Substitutions in a minibinder against cytidine deaminase

Target, cytidine deaminase: MDYKKLIKVALDYRNRAYSPYSDFKVGAAVLFESGEIYGGCNIENASFGATNCAERTGIFKGISEGESKIKAIAIVGSLEEYTYPCGICRQVIAEFGDEDIKVILAKSENDYIEKEMKEILPGAFKKDALGK

Starting binder, 94 residues: SHHNMSPAEIMAELEAEVEEVKEELKEVVEEAIEKYNLSDDTIAELEDLKQEFYDMLDEQLDNFDGSVNRFEAMLKRARKIFAFQVGMILAAAQ

In silico complex, binder last:
């Protein structure tokens, strides 16, 4: 599947980030099974717990418009390193799809890696850190 | 950063970074107490805020999922928000 269009949306929304505290910009583009794409950016808050990630912004926008199942999501944070979804966002993505969801970690339209949701499930890093 | 540490080495480095941030938050509170003539209630509020951030940082570390750049961005955010919230407490104490 050609993910260039999805990544372009993620890059565009990255430019909309409200990140005055970290200066770290993240954009996401959520492709639902309907074929619709919803973009989101991270939105930081002076109340630490009120900060909202780009992935959830895009997902909840789509869900509130009547979407139900995620086919793929593209994430662009750093343009120098791939940016993985955080643990909370991984669980939110998993809520609205199956383990076959394609997670696209991109630096540009032409520089990305594709992961399946099962490769990034919560707990996978902790297992590796314990030397198993 | 690309020449990769093991997962165990990454965790050790992040643990050290969290302890460094905690020390910085402690210093911010100590400086505020030294600089201003604060009531016992205001000092308690600053100490409670510091403990709240310590607990949050420990939780983030316990839940670390492999996204180092997001974790480091979280540390930057924590520093800046803490300093801002300390400022709000000090302003309200005037």
């Amino acid at each position: 599947m050609d993910y260039k269009k999805l990544i372009k949306v993620a890059l565009d929304y990255r430019n909309r980030a409200y990140s005055p505290y970290s200066d770290f910009k993240v954009g996401a583009a959520v492709l639902f099974e309907s074929g619709e794409i919803y973009g989101g950016c991270n939105i930081e808050n002076a109340s630490f717990g009120a900060t909202n990630c780009a992935e959830r912004t895009g997902i909840f926008k789509g869900i509130s418009e009547g979407e139900s199942k995620i086919k793929a999501i593209a994430i662009v944070g750093s343009l120098e390193e791939y940016t993985y979804p955080c643990g909370i966002c991984r669980q939110v993505i998993a809520e609205f799809g199956d383990e076959d969801i394609k997670v696209i970690l991109a630096k540009s339209e032409n520089d990305y890696i594709e992961k399946e949701m099962k490769e990034i499930l919560p707990g996978a890093f902790k297992k590796d850190a314990l030397g198993k | 950063s690309h020449h990769n540490m093991s997962p165990a080495e990454i965790m050790a480095e992040l643990e050290a970074e969290v302890e460094e941030v905690k020390e910085e938050l402690k210093e911010v509170v100590e400086e505020a107490i030294e600089k201003y003539n604060l009531s016992d209630d205001t000092i308690a509020e600053l100490e409670d805020l510091k403990q709240e951030f310590y607990d949050m940082l420990d939780e983030q570390l316990d839940n670390f999922d492999g996204s180092v750049n997001r974790f480091e961005a979280m540390l930057k955010r924590a520093r800046k928000i803490f300093a801002f919230q300390v400022g709000m407490i000090l302003a309200a104490a005037q």

In the starting complex, binder helix 3 lies along target Y21, S22, F24, A46 and F48, and its R70 reaches target E55 and Y84. The preceding loop meets the target around Y84, G87 and R90, while helix 1 rests against target F125. All structures and outcomes here are computed, and none has been confirmed by experiment. Each step is compared with the incumbent, the best design up to that point.

Step 1. The substitution is R to W at position 77, in helix 3. Predicted affinity for the target improves. R77 lay against target Y21, E44, F48 and T51. W77 keeps Y21 and F48, exchanges the others for A46, and hydrogen bonds to the backbone of target N45. Binder Q60 now touches target F48, while binder I81 leaves it. An indole probably suits this site because it offers the aromatic neighbours a broad face while retaining a hydrogen bond donor. The W77 design becomes the incumbent.

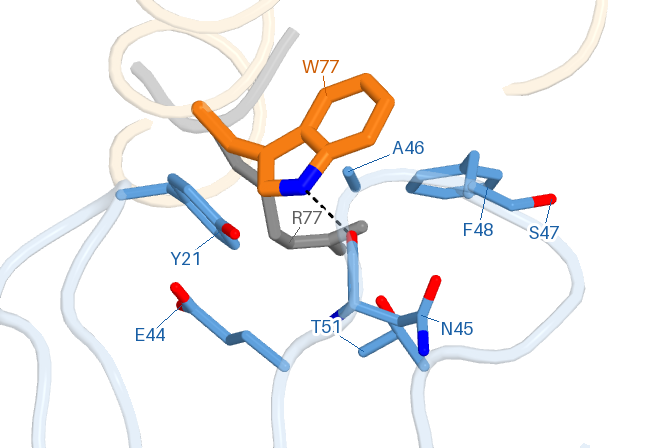
R to W at position 77 near target Y21, N45, A46 and F48, with the old side chain gray, the new one orange and target residues blue. Here and below, any dashes link polar atoms that lie close in one sampled model; a bond that most other predictions lack is treated as absent in the text.

Step 2. The substitutions are S to D at position 1 and R to K at position 70, in helix 3. Together they presumably make the binder far inferior to the incumbent. Position 1 gives up only a glancing contact with target E81. K70 keeps the hydrogen bond to the target Y84 backbone, but loses the salt bridge to E55 and trades T83 and C86 for F24. Positive charge alone may be insufficient without arginine's reach and multiple donors, although the substitutions are not separated. Neither is kept.

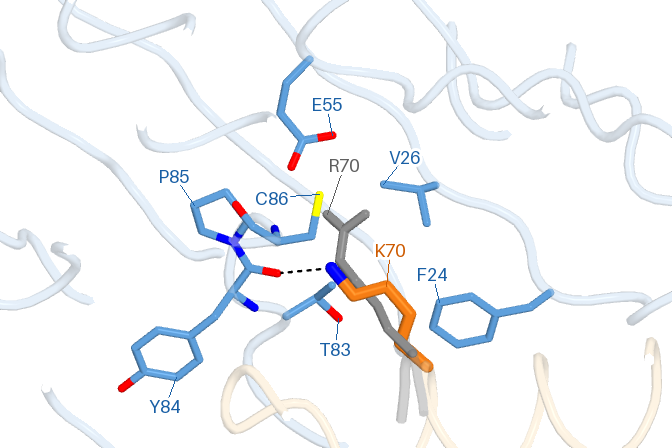
R to K at position 70, with target F24, E55, T83 and Y84.

Step 3. The substitution is R to E at position 70. The change seems to hurt predicted binding severely. The model cannot place E70 reliably, so its contacts are unknown. A carboxylate would plausibly be repelled by target E55 and could not donate a hydrogen bond to the Y84 backbone. R70 stays.

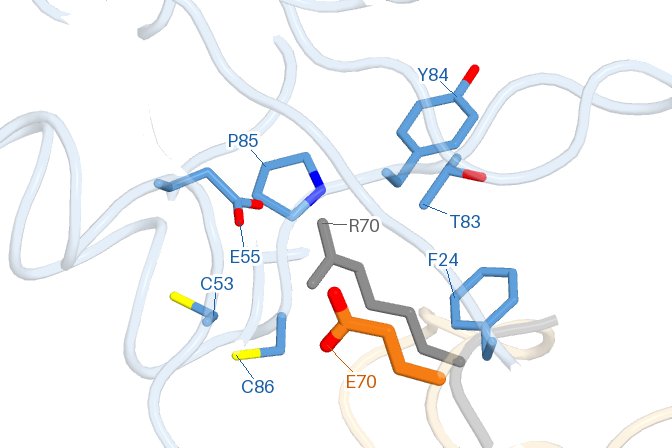
R to E at position 70, with target E55, Y84 and C86.

Step 4. With N to D at position 63, in helix 2, the modelled association seems to hold. Both residues merely graze target K126, and the added negative charge forms no salt bridge with it. The incumbent is retained.

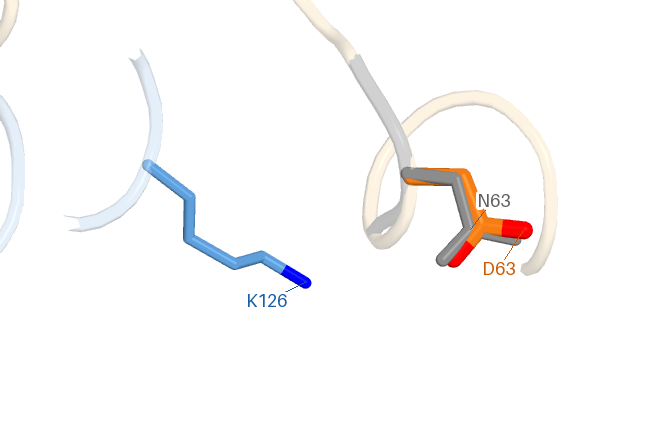
N to D at position 63, with target K126.

Step 5. The substitutions are M to A at position 11, in helix 1, and R to Q at position 70. Predicted affinity is reduced. A11 no longer reaches target F125. The neutral Q70 preserves contact with target T83 and the Y84 backbone, but loses C86 and the E55 salt bridge. Either substitution could contribute, and both are discarded.

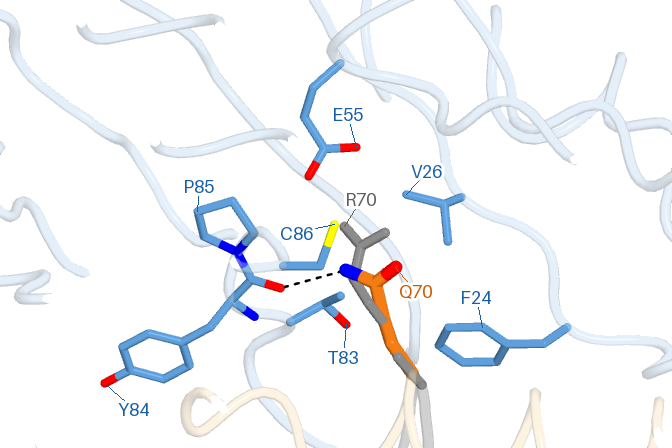
R to Q at position 70, with target E55, T83, Y84 and C86.

Step 6. The substitutions are S to R at position 1 and N to L at position 69, in helix 3. In terms of predicted binding, the result is on par with the incumbent. The backbone of R1 hydrogen bonds to target E81. L69 stays against target F24 and picks up E81, but gives up the asparagine's hydrogen bond to T83. Gains and losses may offset each other, and neither substitution is kept.

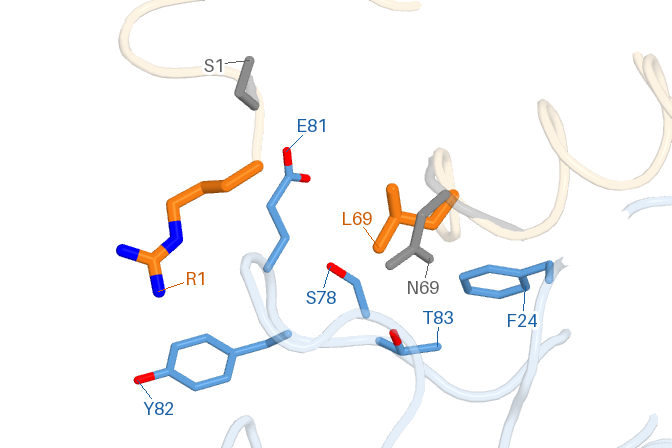
N to L at position 69 and S to R at position 1, with target F24, E81 and T83.

Step 7. The substitutions are A to S at position 8, in helix 1, and A to M at position 73, in helix 3. The pair seems to hurt modelled binding. Position 8 loses a marginal contact with target A129. M73 adds target S22 to the existing F24 contact, while binder S67 stops packing against target Y84. Methionine may be too bulky where helix 3 approaches F24, but its effect is not isolated. Both alanines remain.

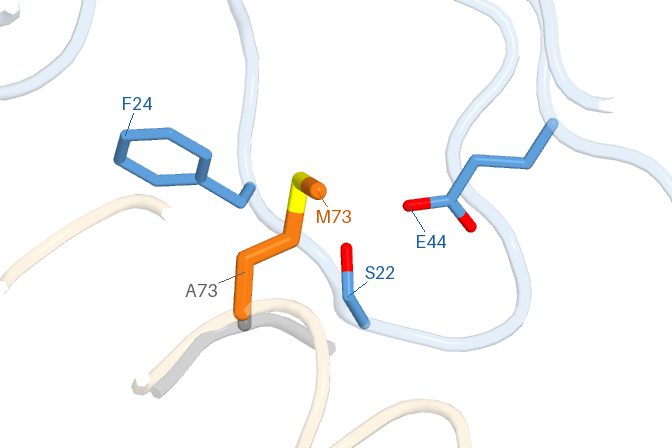
A to M at position 73, with target S22, F24 and E44.

Step 8. With N to L at position 69 alone, the predicted association appears to hold. Leucine again contacts target F24 and E81 and loses T83. The asparagine's hydrogen bond therefore seems dispensable, at least when nonpolar contact takes its place. The incumbent stands.

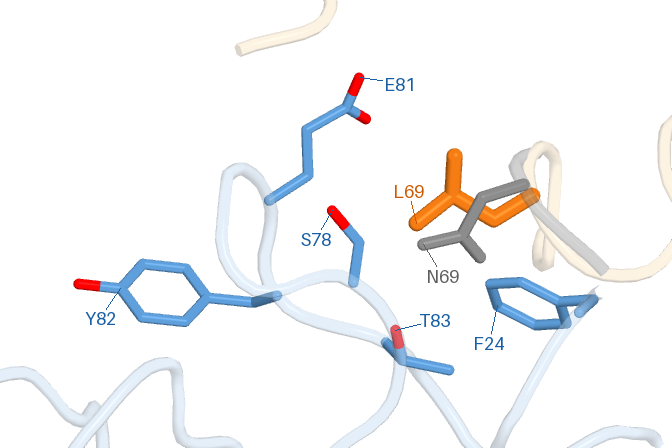
N to L at position 69, with target F24, E81 and T83.

Step 9. The substitutions are H to R at position 2 and R to F at position 70. Predicted affinity falls sharply. Position 2 has no stable target contact before or after. F70 touches only target C86, its ring being unable to replace the polar bonds to E55 and the Y84 backbone. That loss is the likelier cause, in line with the other position 70 variants. Neither substitution is kept.

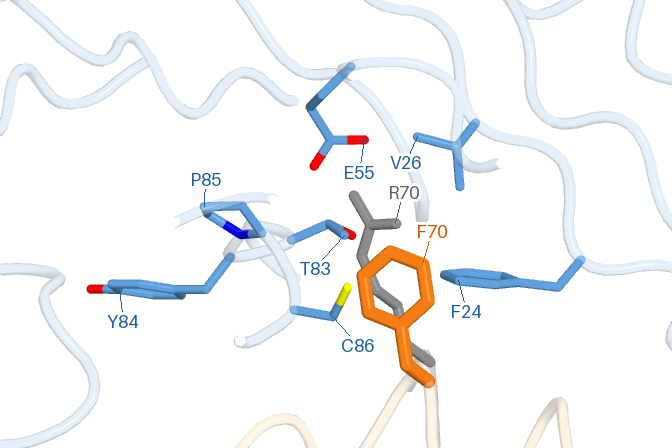
R to F at position 70, with target E55, Y84 and C86.

Step 10. The substitutions are N to L at position 69 and I to A at position 81, both in helix 3. In terms of predicted binding, the result is superior to the incumbent. L69 touches only target E81. Binder A81 keeps the isoleucine's contacts with target Y21 and A46. Binder F84 now packs against both, and W77 gains target S47, although binder S67 loses its hydrogen bond to target Y84. Since L69 alone was neutral, the alanine is the likely contributor, perhaps letting the helix settle closer. Both substitutions are carried forward.

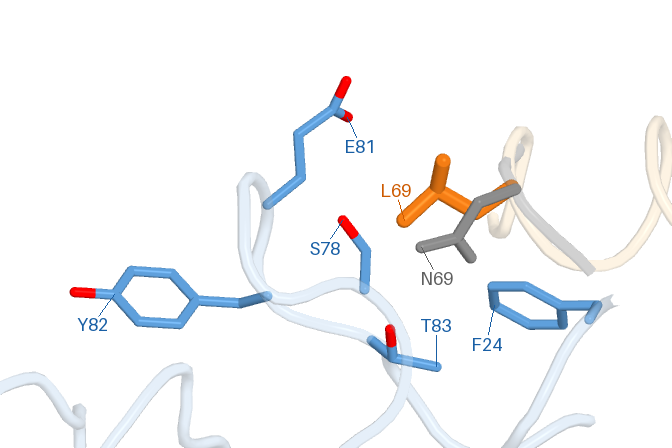
N to L at position 69, with target F24, S78, E81 and T83.

Step 11. The substitutions are H to S at position 3 and L to V at position 69. They seem to do little to computed binding. Position 3 makes no lasting contact either way, and V69 exchanges target E81 for F24 and T83. Position 69 apparently accommodates several modest side chains. The incumbent is unchanged.

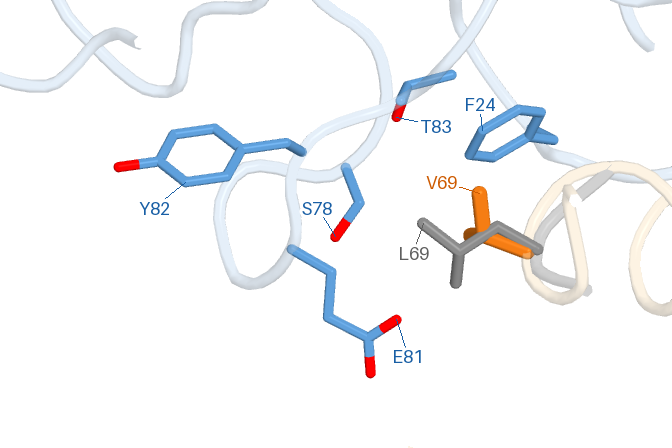
L to V at position 69, with target F24, E81 and T83.

Step 12. With A to E at position 83, in helix 3, the association is predicted to hold. Neither residue engages the target, so the new charge presumably has nothing to attract or repel. Binder A83 is retained.

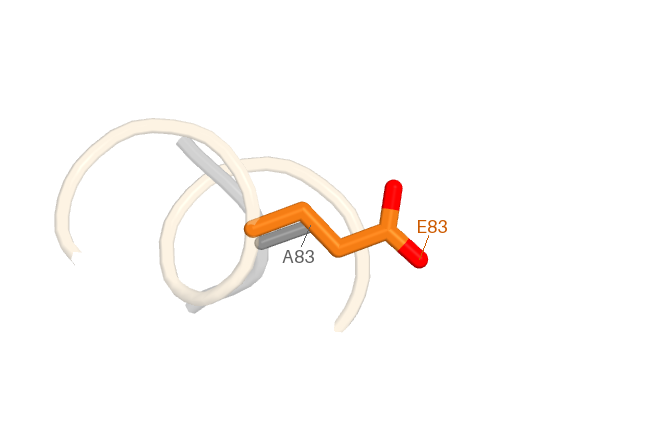
A to E at position 83, with no target residue close enough to be drawn.

Step 13. The substitutions are N to D at position 63 and S to N at position 67, in the loop before helix 3. Predicted affinity improves. Position 63 has no stable contact in either form. S67 only brushed target Y84, whereas the longer N67 hydrogen bonds to its backbone. Binder D65 gains a salt bridge to target R90 while releasing C86 and G87. D63 was neutral on an earlier incumbent, which suggests that N67 is responsible. Both enter the new incumbent.

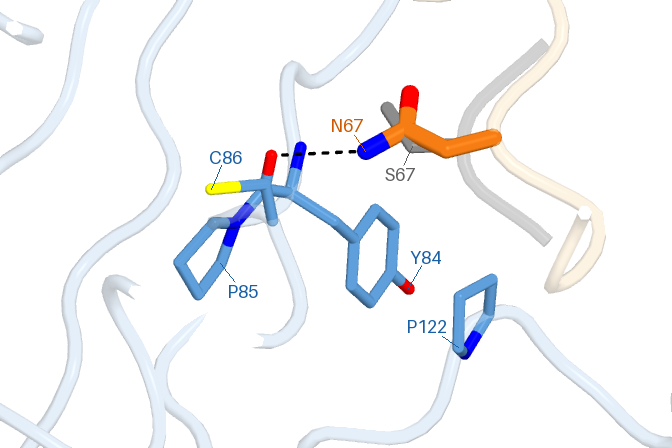
S to N at position 67, with target Y84, P85 and C86.

Step 14. The substitutions are R to Q at position 70 and F to Q at position 84, both in helix 3. They presumably leave the binder inferior to the incumbent. Q70 loses the bonds to target E55 and Y84 and only skims the surface. Binder Q84 hydrogen bonds to target Y21 but lacks the phenylalanine's contact with A46. The separate costs cannot be read from this pair, and both are discarded.

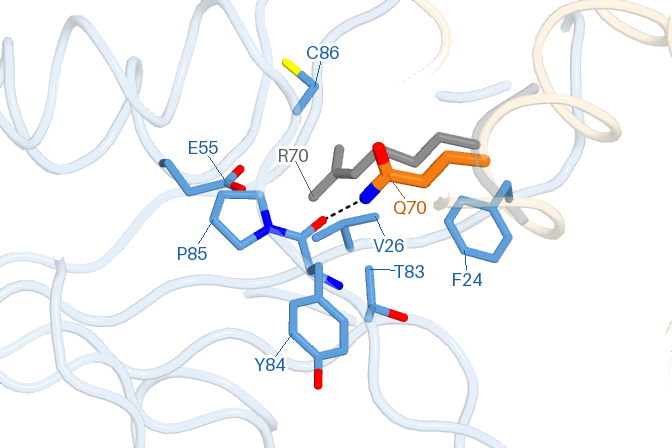
R to Q at position 70, with target F24, E55, T83 and Y84.

Step 15. The substitution is M to R at position 11. The change seems to do nothing appreciable to predicted binding. R11 abandons target F125 and L130, and binder P7 and F64 also leave F125. That these losses are tolerated suggests this hydrophobic patch is secondary. M11 stays.

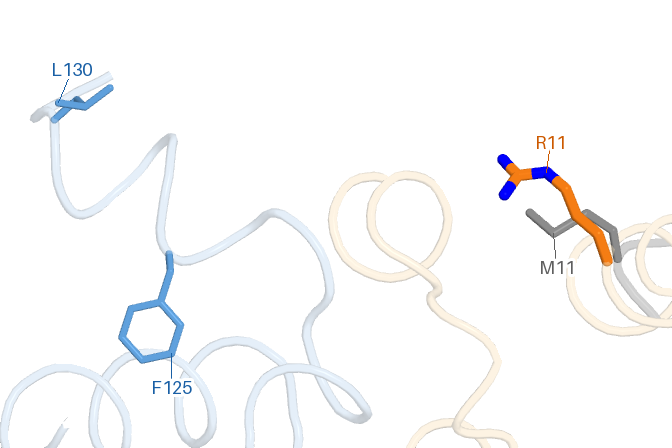
M to R at position 11, with target F125 and L130.

Step 16. With R to Q at position 70 alone, the modelled association deteriorates. Glutamine again forfeits the salt bridge to target E55 and the hydrogen bond to the Y84 backbone. A new salt bridge from binder K76 to target D23 does not make up for this. Q70 could thus account for the declines in steps 5 and 14, and R70 is retained.

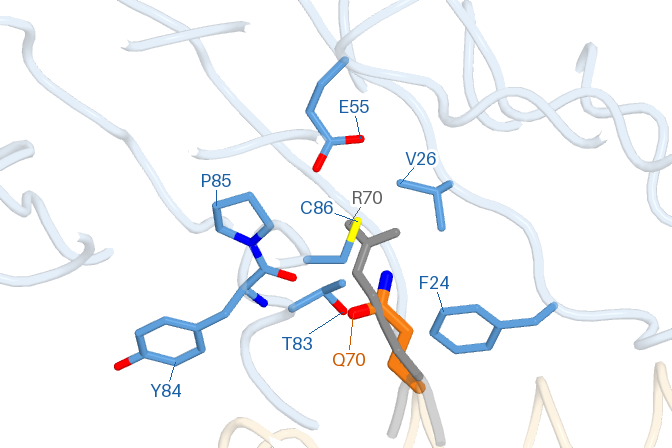
R to Q at position 70, with target E55, Y84, P85 and C86.

Step 17. The substitution is D to Y at position 65, in the loop before helix 3. Predicted affinity is reduced. Y65 lies against target G87 and R90 but cannot reproduce the aspartate's salt bridge to R90. Helix 1 also loses target F125 and L130, yet a similar loss was tolerated in step 15, so the missing charge pair is the more probable cause. D65 stays.

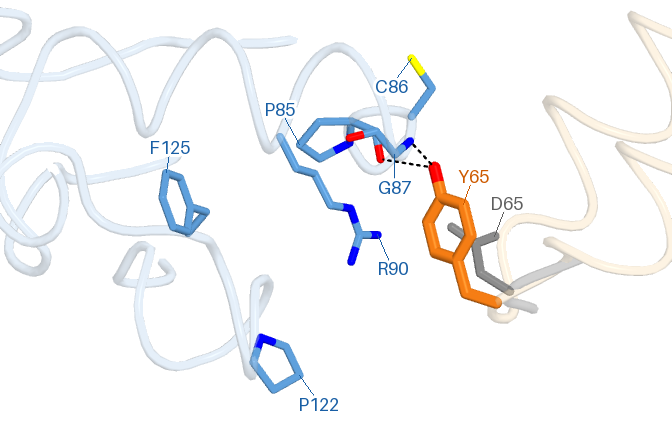
D to Y at position 65, with target G87, R90 and F125.

Step 18. The substitution is A to V at position 81. In terms of predicted binding, it makes the binder inferior to the incumbent. V81 touches the same target residues, Y21 and A46, but binder W77 loses target S47, binder F84 loses A46, and binder K80 loses its salt bridge to D23. Like the original isoleucine, a branched side chain probably holds its neighbours away from the surface. A81 is retained.

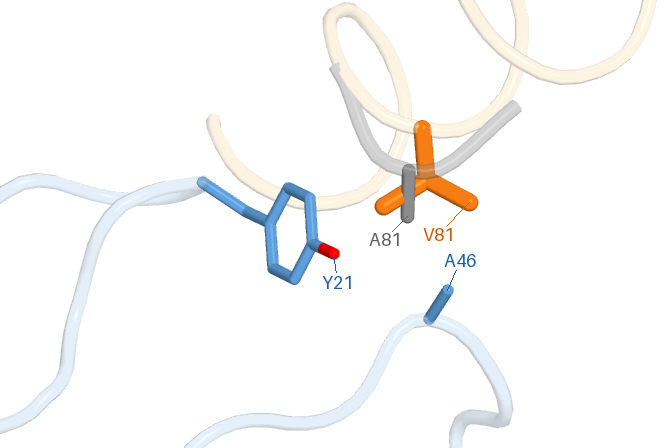
A to V at position 81, with target Y21 and A46.

Step 19. The substitutions are R to Q at position 70 and M to F at position 74, in helix 3. Together they seem to hurt predicted binding severely. Q70 touches only target F24, and F74 contacts target F48 as methionine did. The bonds from binder D65 to target R90 and from binder N67 to target Y84 both disappear. The decline exceeds that of Q70 alone, suggesting that the rigid ring adds a penalty, at least in this combination. Neither is kept.

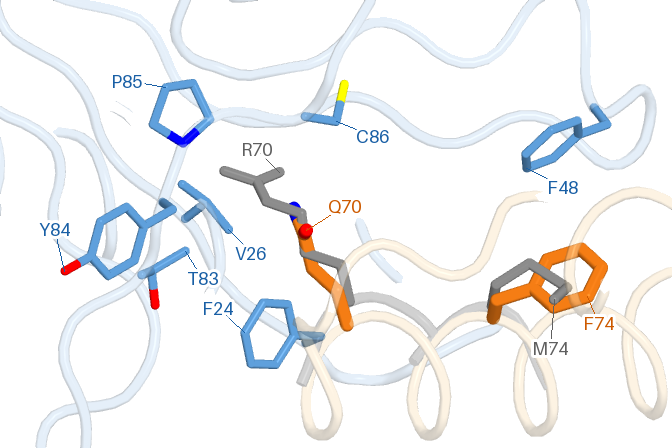
R to Q at position 70 and M to F at position 74, with target F24, F48 and Y84.

The best design overall is that of step 13, carrying D63, N67, L69, W77 and A81. It is predicted to bind far better than the starting design, and its interface is modelled with confidence.

Final binder: SHHNMSPAEIMAELEAEVEEVKEELKEVVEEAIEKYNLSDDTIAELEDLKQEFYDMLDEQLDDFDGNVLRFEAMLKWARKAFAFQVGMILAAAQ

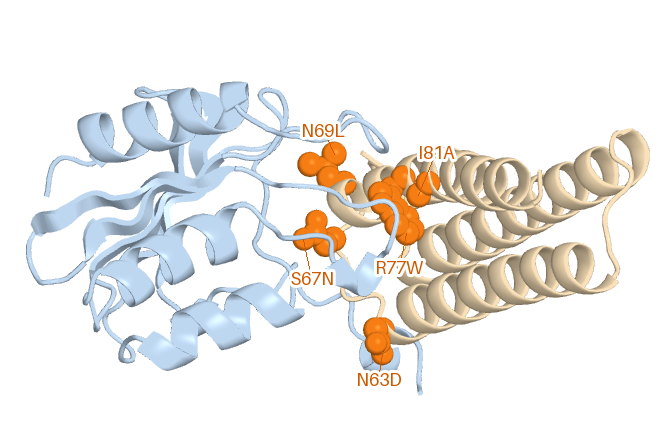
The final complex, with the target pale blue, the binder pale orange and side chains that differ from the start as orange spheres.

For this target, the predictions favor a polar anchor beside a closely fitted aromatic surface. The anchor is binder R70, which links target E55 and the Y84 backbone; every design replacing it, whether with K, E, Q or F, fares worse. It is supported by an acid at binder position 65 facing target R90 and, probably, asparagine at position 67 bonding to the Y84 backbone. Against target Y21, A46 and F48, the favored arrangement is tryptophan at binder position 77 with a small alanine at position 81, leaving room for binder F84 to pack.

The predictions argue against branched residues at binder position 81 and tyrosine at 65 and, less certainly, against added bulk at 73 or 74. Binder positions 11, 63, 69 and 83 appear tolerant of the substitutions tested singly.